Engineer: Which surface does this minibinder cover? The target is hydroxymyristoyl-ACP dehydratase from Micromonosporaceae.

Target sequence: MTSRTSPECATTARIELTRASDDEIVARVRPDRADPVFAGHYPGFPLLPGVHIVEYVHRAVLAAAPTVVLAELVYCRFLRAIDLDDELVIKVRRDGELCHGTVTVSDAPAAEVVLRYRNGGD

Starting binder: MREEYKLKIRRYQLSDDKALEVYLLENGDVYIHLVDISDPDNPRILSEYYFSKDDYDNEFIFYII

Modelled complex:
């Protein structure tokens, strides 16, 4: 019997890609209450950690462009707390190597994330 | 001048090979490192993003990290 070391999982939330074009990606995400990220954030009032939104944006990019490689977190800004019952709309504008993500909840800005990618060898 | 003590608060795994590591400094500032974790014995910092405490409300840091 081998002990299995699981990596700390990427989010269990489902990313629903609703638009993907050469220069724009739109996705929807509902946080998953079972996601282990909420165990420490915070008992009794679970909230999505703002930095965790970077993962959602990255996964939206990968859903539309699965061969790119994340090279840099260029910028992030977290504008409001996100409840587990919220639905996030992620819009990514692609500009060369840069992906400019904006995240809204009920049409209100919640986060801005800029990521730099390079093409994968695959 | 020496770097203040960094306390690693959290690691947010983005994928099998990438993670974000969040550090809170004693002065209230925050570093976020993008880290290549493809070799768990040899993690490598790819980039670093810096939050000044002046860029956010002290209560709001509670929701960021």

Analyst: It covers a largely hydrophobic patch formed by a helix, a strand and nearby loops. The binder's first two strands lie against the target helix around V51, its third and fourth meet the target strand from L70 to F78, and its own helix reaches target Y42, G50 and A81. All structures and binding outcomes here are computed, not measured.

Engineer: Each round is compared with the parent, the best design so far. What comes of S to W at position 47 and F to Y at position 62?

Analyst: The variant is far less likely to bind, by the model, and cannot be placed reliably. In the parent, binder S47 on the fourth strand rests against target E72 and hydrogen-bonds to the L73 backbone, while binder F62 in the helix meets target Y42. Tryptophan may be too bulky beside the target strand, though this round cannot separate the edits.

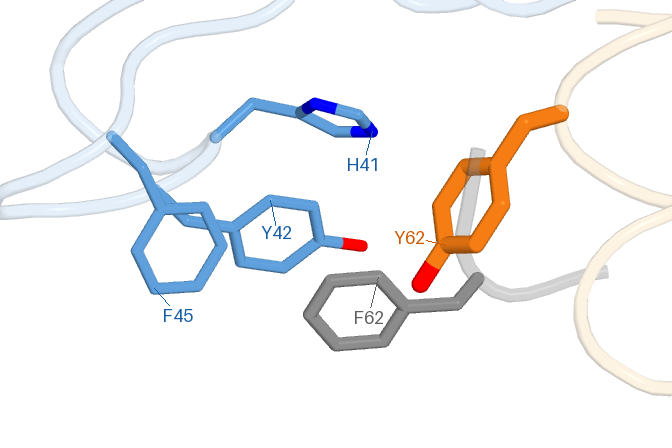
F to Y at position 62, overlaid on the parent's pose near target H41, Y42 and F45, with the old side chain gray, the new one orange and target residues blue. Dashes in these pictures mark polar contacts in a single prediction; some don't hold up in repeat predictions, and the text doesn't count them.

Engineer: What about R to F at position 10 and I to Y at position 64?

Analyst: That pair comes out behind in the prediction. Binder R10, on the first strand, hydrogen-bonds to the backbone of target V37, which a phenylalanine side chain cannot do. Binder I64 sits against target G50, V51 and F78, where tyrosine might be crowded. Both ideas are inferences, since the variant has no dependable pose.

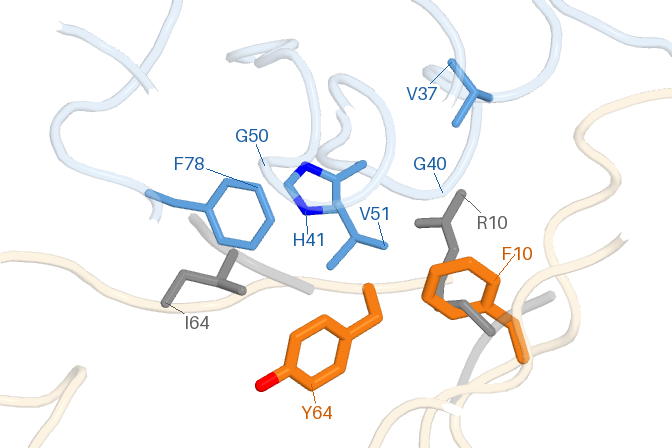
R to F at position 10 and I to Y at position 64, overlaid on the parent's pose near target V37, H41, V51 and F78.

Engineer: And Q to H at position 13 with L to M at position 20?

Analyst: Predicted binding is much weaker, and the placement is uncertain. Binder Q13 only grazes the target, whereas L20, on the second strand, nestles against target V51 and V54. I suspect that leucine's branched shape matters there.

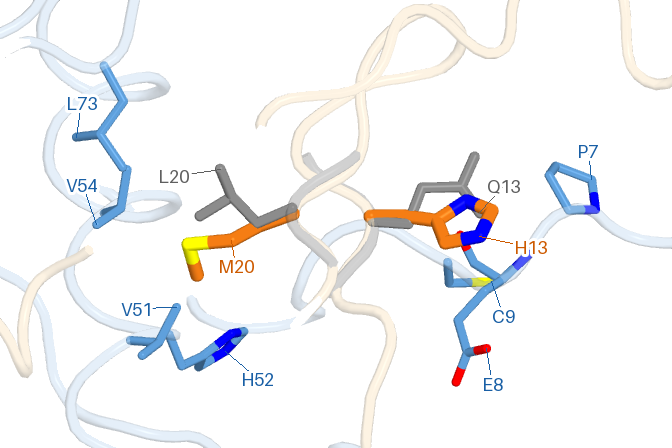
Q to H at position 13 and L to M at position 20, overlaid on the parent's pose near target E8, V51 and V54.

Engineer: How do Y to V at position 12 and D to K at position 54 fare?

Analyst: This design is predicted to bind more tightly and becomes the parent. On the first strand, tyrosine touches target V37, P49, V51 and H52; valine touches V51, H52 and E55. Binder R10 now settles against target P49 and V51, although binder Y49 and F62 lose hydrogen bonds. Valine suits strands and may leave room for the arginine. Position 54 is in a loop with no steady target contact, but its charge reversal could contribute.

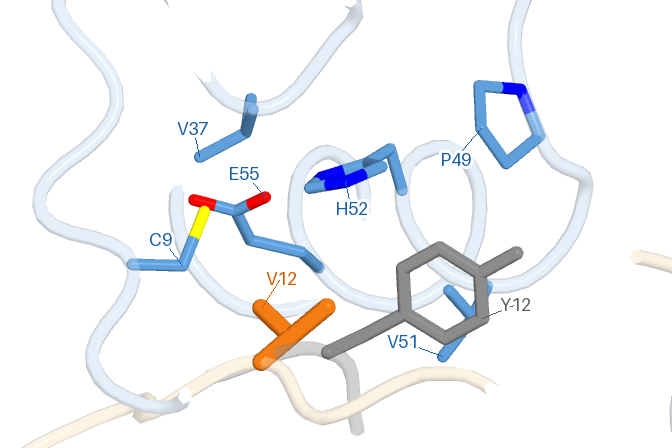
Y to V at position 12, with target V37, P49, V51, H52 and E55.

Engineer: On that parent, what about V to A at position 22 and F to Y at position 62?

Analyst: The prediction is about level, so neither edit is kept. Alanine on the second strand nearly loses touch with target V51, while binder I32 gains that contact. Position 62 goes from brushing target L47 to a backbone hydrogen bond with Y42. Tyrosine seems tolerated, which points toward the tryptophan as the trouble in the first round.

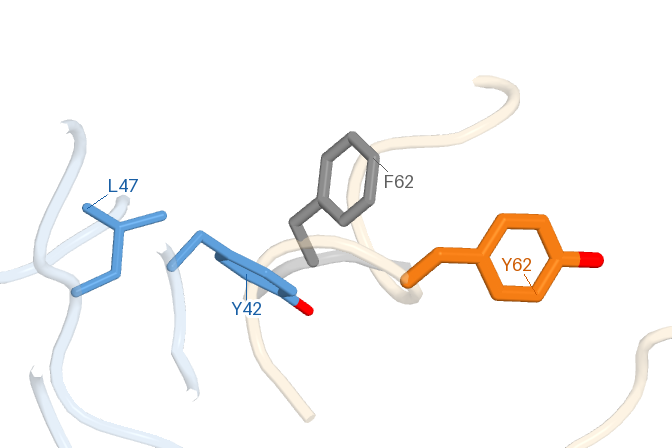
F to Y at position 62, with target Y42 and L47.

Engineer: What happens with S to V at position 47 and F to E at position 51?

Analyst: The design falls far behind in the prediction, with no trustworthy pose. Binder F51, on the fourth strand, covers target C76 and F78, a nonpolar spot where burying a charge would probably be costly. Valine also removes serine's hydroxyl beside the backbone of target L73, so either edit could be responsible.

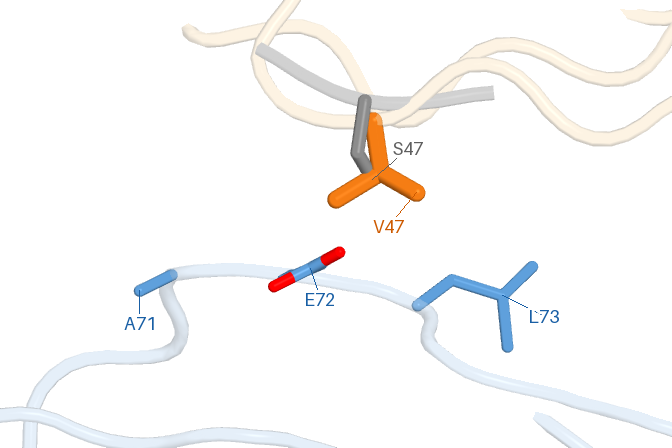
S to V at position 47, overlaid on the parent's pose beside target A71, E72 and L73.

Engineer: And R to N at position 10 with Y to Q at position 56?

Analyst: It is predicted to bind more weakly. The shorter asparagine keeps target V51 but loses P49 and the hydrogen bond to V37. The glutamine, in a binder loop, gains a hydrogen bond to the backbone of target F78. However, the pose shifts and binder Y63 lets go of target G50, R80 and A81, losses that may outweigh the gains.

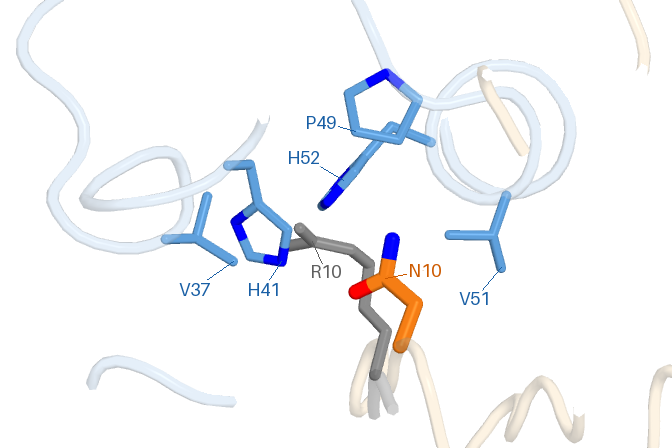
R to N at position 10, with target V37, P49 and V51.

Engineer: What of R to V at position 10 and Y to M at position 63?

Analyst: By the model, binding is far less likely. Valine likewise holds only target V51. Methionine, in the binder's helix, preserves tyrosine's contacts with target G50, F78, R80 and A81 and adds L79. Losing arginine's reach or the aromatic ring may matter, but the contacts do not explain so large a drop.

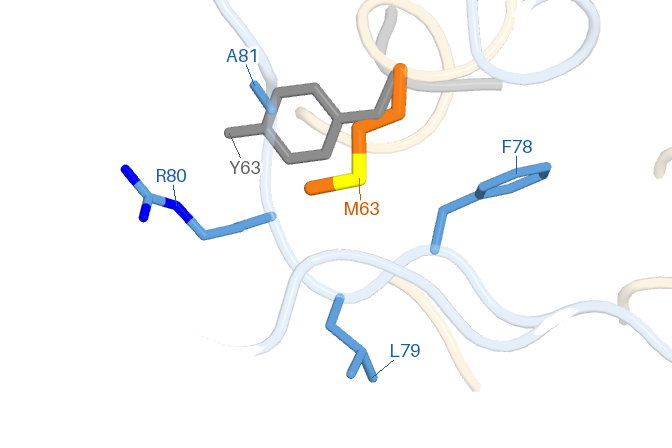
Y to M at position 63, with target F78, L79, R80 and A81.

Engineer: How about S to K at position 47 and I to D at position 64?

Analyst: Much weaker binding is predicted, and no clear arrangement emerges. Aspartate puts a charge where binder I64 lies against the ring of target F78. Lysine could in principle pair with target E72, but may be too long for serine's place beside the strand.

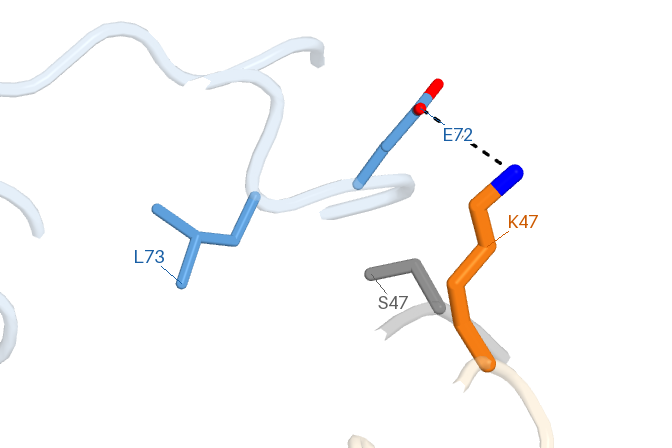
S to K at position 47, with target E72 and L73.

Engineer: And S to W at position 47 with F to W at position 51?

Analyst: This one comes out far behind in the prediction and has no reliable placement. Both edits enlarge fourth-strand side chains that face the target strand, at E72 and L73 and at C76 and F78. Crowding is a plausible cause, even though position 51 stays aromatic.

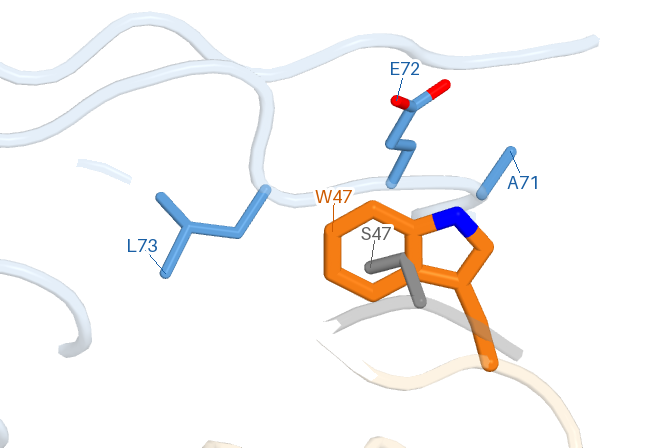
S to W at position 47, with target A71, E72 and L73.

Engineer: What follows from L to M at position 34 and F to R at position 62?

Analyst: The model makes it much less likely to bind. Methionine on the third strand touches target L70, A71 and E72 just as leucine does, and binder R62 gains a backbone hydrogen bond to target Y42. Elsewhere, binder R10, L14 and Y63 lose their links to target V37, H58 and G50, respectively. The harm may be indirect, since the local contacts do not account for it.

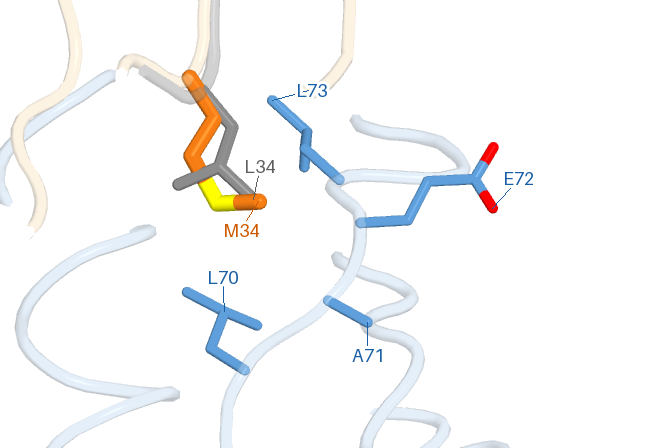
L to M at position 34, with target L70, A71, E72 and L73.

Engineer: What about Y to V at position 49 and Y to F at position 63?

Analyst: The pair comes out ahead in the prediction, and both edits carry forward. Valine on the fourth strand keeps target L73, Y75 and C76, giving up V74. Phenylalanine keeps target A81 and the backbone bond to G50, trading F78 and R80 for L47. Binder K18 gains a hydrogen bond to the backbone of target L70, while binder R10 and I65 lose theirs to target V37 and H41. Each edit removes a hydroxyl, which may suit these mostly nonpolar surroundings, but neither can be credited alone.

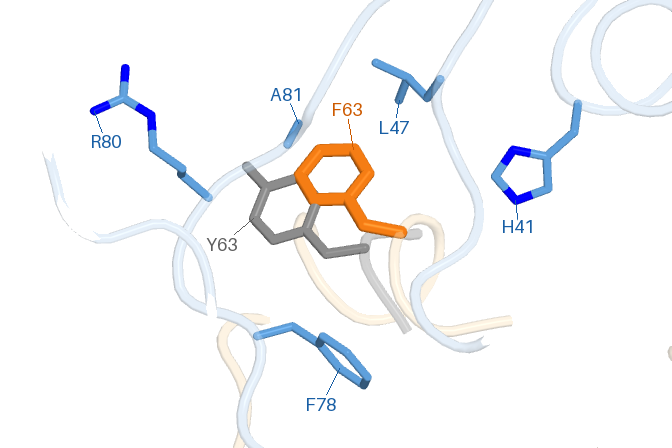
Y to F at position 63, with target L47, F78, R80 and A81.

Engineer: From there, how do R to S at position 11 and L to A at position 25 do?

Analyst: Predicted binding hardly moves, and the parent stays. Binder R11 leans on target E8, which serine only skims, so that contact appears dispensable. Position 25, on the second strand, has no lasting target contact either way.

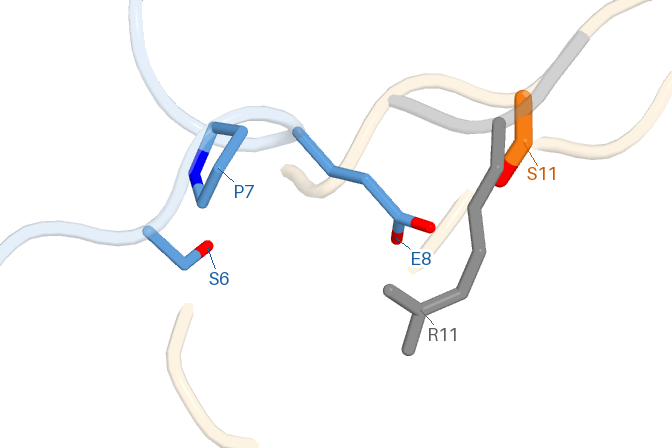
R to S at position 11, with target S6, P7 and E8.

Engineer: And R to P at position 10 with L to Y at position 34?

Analyst: The variant is expected to bind more weakly. Proline gives up target P49 and V51 and, lacking a backbone NH, may disturb the first strand. Tyrosine hydrogen-bonds to the backbone of target L70 and trades E72 for A71 and L73. Binder K18 loses its own bond to target L70, so the new one may be merely a swap.

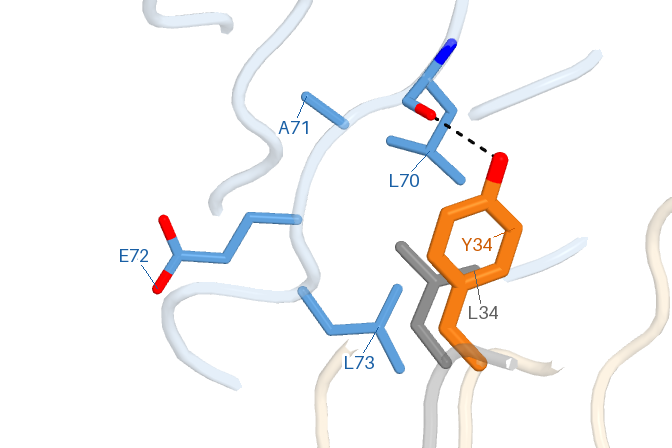
L to Y at position 34, with target L70, A71, E72 and L73.

Engineer: What comes of K to L at position 8 and F to Y at position 60?

Analyst: The model finds it about as likely to bind as the parent, which is retained. Position 8, on the first strand, has no steady target contact before or after. Binder F60, in the helix, only brushes target A81, so little seems lost when tyrosine makes no stable contact.

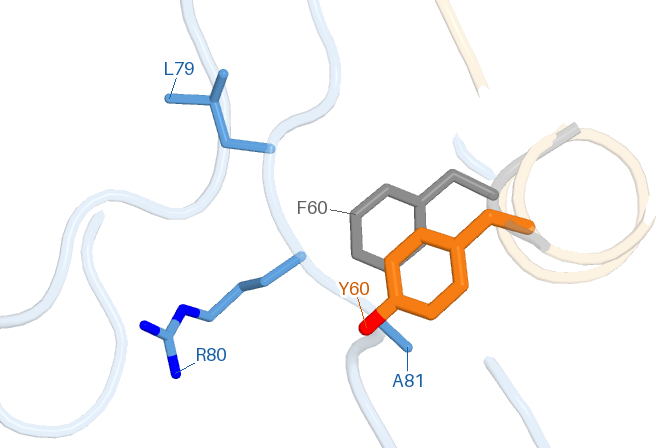
F to Y at position 60, with target L79, R80 and A81.

Engineer: How about E to Y at position 3 with R to S at position 11?

Analyst: It comes out roughly even in the prediction and is not adopted. Position 3 sits in a loop and engages the target with neither side chain. Serine again loosens the contact with target E8 at no evident cost.

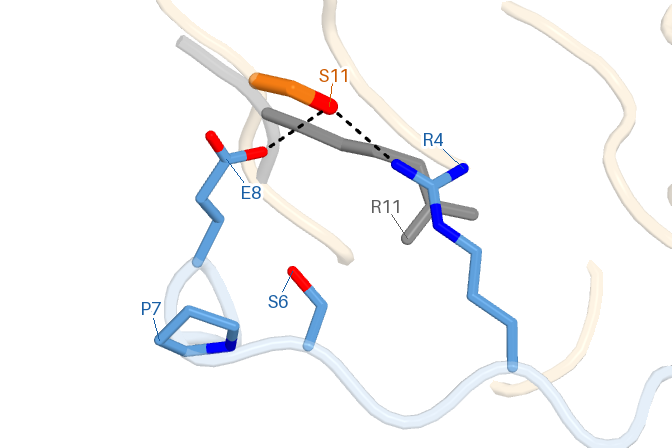
R to S at position 11, with target R4, S6, P7 and E8.

Engineer: And E to K at position 48 with F to Y at position 60?

Analyst: Modelled binding is essentially unchanged, so the parent stands. Position 48 lies on the fourth strand but only grazes target L73 with either charge. Tyrosine again gives up a faint touch on target A81. Both positions appear peripheral.

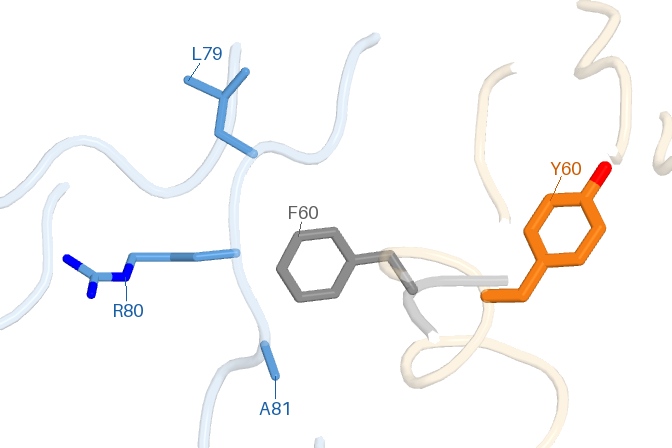
F to Y at position 60, with target L79, R80 and A81.

Engineer: What about L to E at position 20 and E to M at position 48?

Analyst: It is predicted to bind far more weakly, with no convincing pose. Glutamate brings a charge to where leucine meets target V51 and V54. Since position 48 tolerates lysine and both rounds that replace binder L20 fare badly, losing the leucine is the likelier cause.

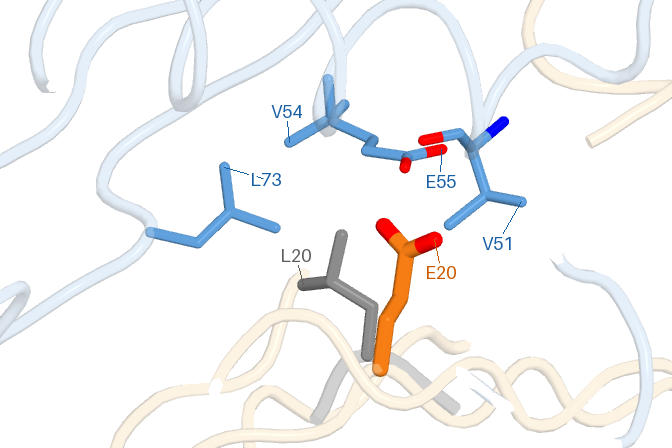
L to E at position 20, overlaid on the parent's pose near target V51, V54, E55 and L73.

Engineer: Which design is best overall?

Analyst: The one combining Y to V at position 12, D to K at position 54, Y to V at position 49 and Y to F at position 63. It comes out far ahead of the start in the prediction, with a confidently modelled interface.

Final sequence: MREEYKLKIRRVQLSDDKALEVYLLENGDVYIHLVDISDPDNPRILSEVYFSKKDYDNEFIFFII

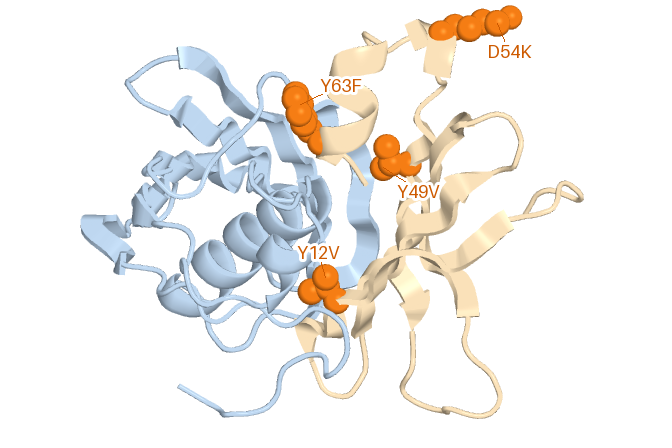
The final complex, with the target pale blue, the binder pale orange and the side chains that differ from the start as orange spheres.

Engineer: So what does this target want from a binder?

Analyst: The predictions favor closely fitting, mostly hydrophobic side chains, though paired edits make each preference an inference. Against the target helix around V51, they favor binder V12 and L20, with the long R10 reaching target P49. Along the target strand, they favor binder L34, a small polar S47 beside the backbone, a compact V49 and an aromatic F51. In the binder's helix, they favor nonpolar F63 near target L47 and A81, and binder I64 on target F78.

Binder positions 3, 8, 11, 25 and 60 appear forgiving. The predictions argue against negative charge at positions 20, 51 and 64, larger side chains at position 47, and replacing binder R10, L20 or L34.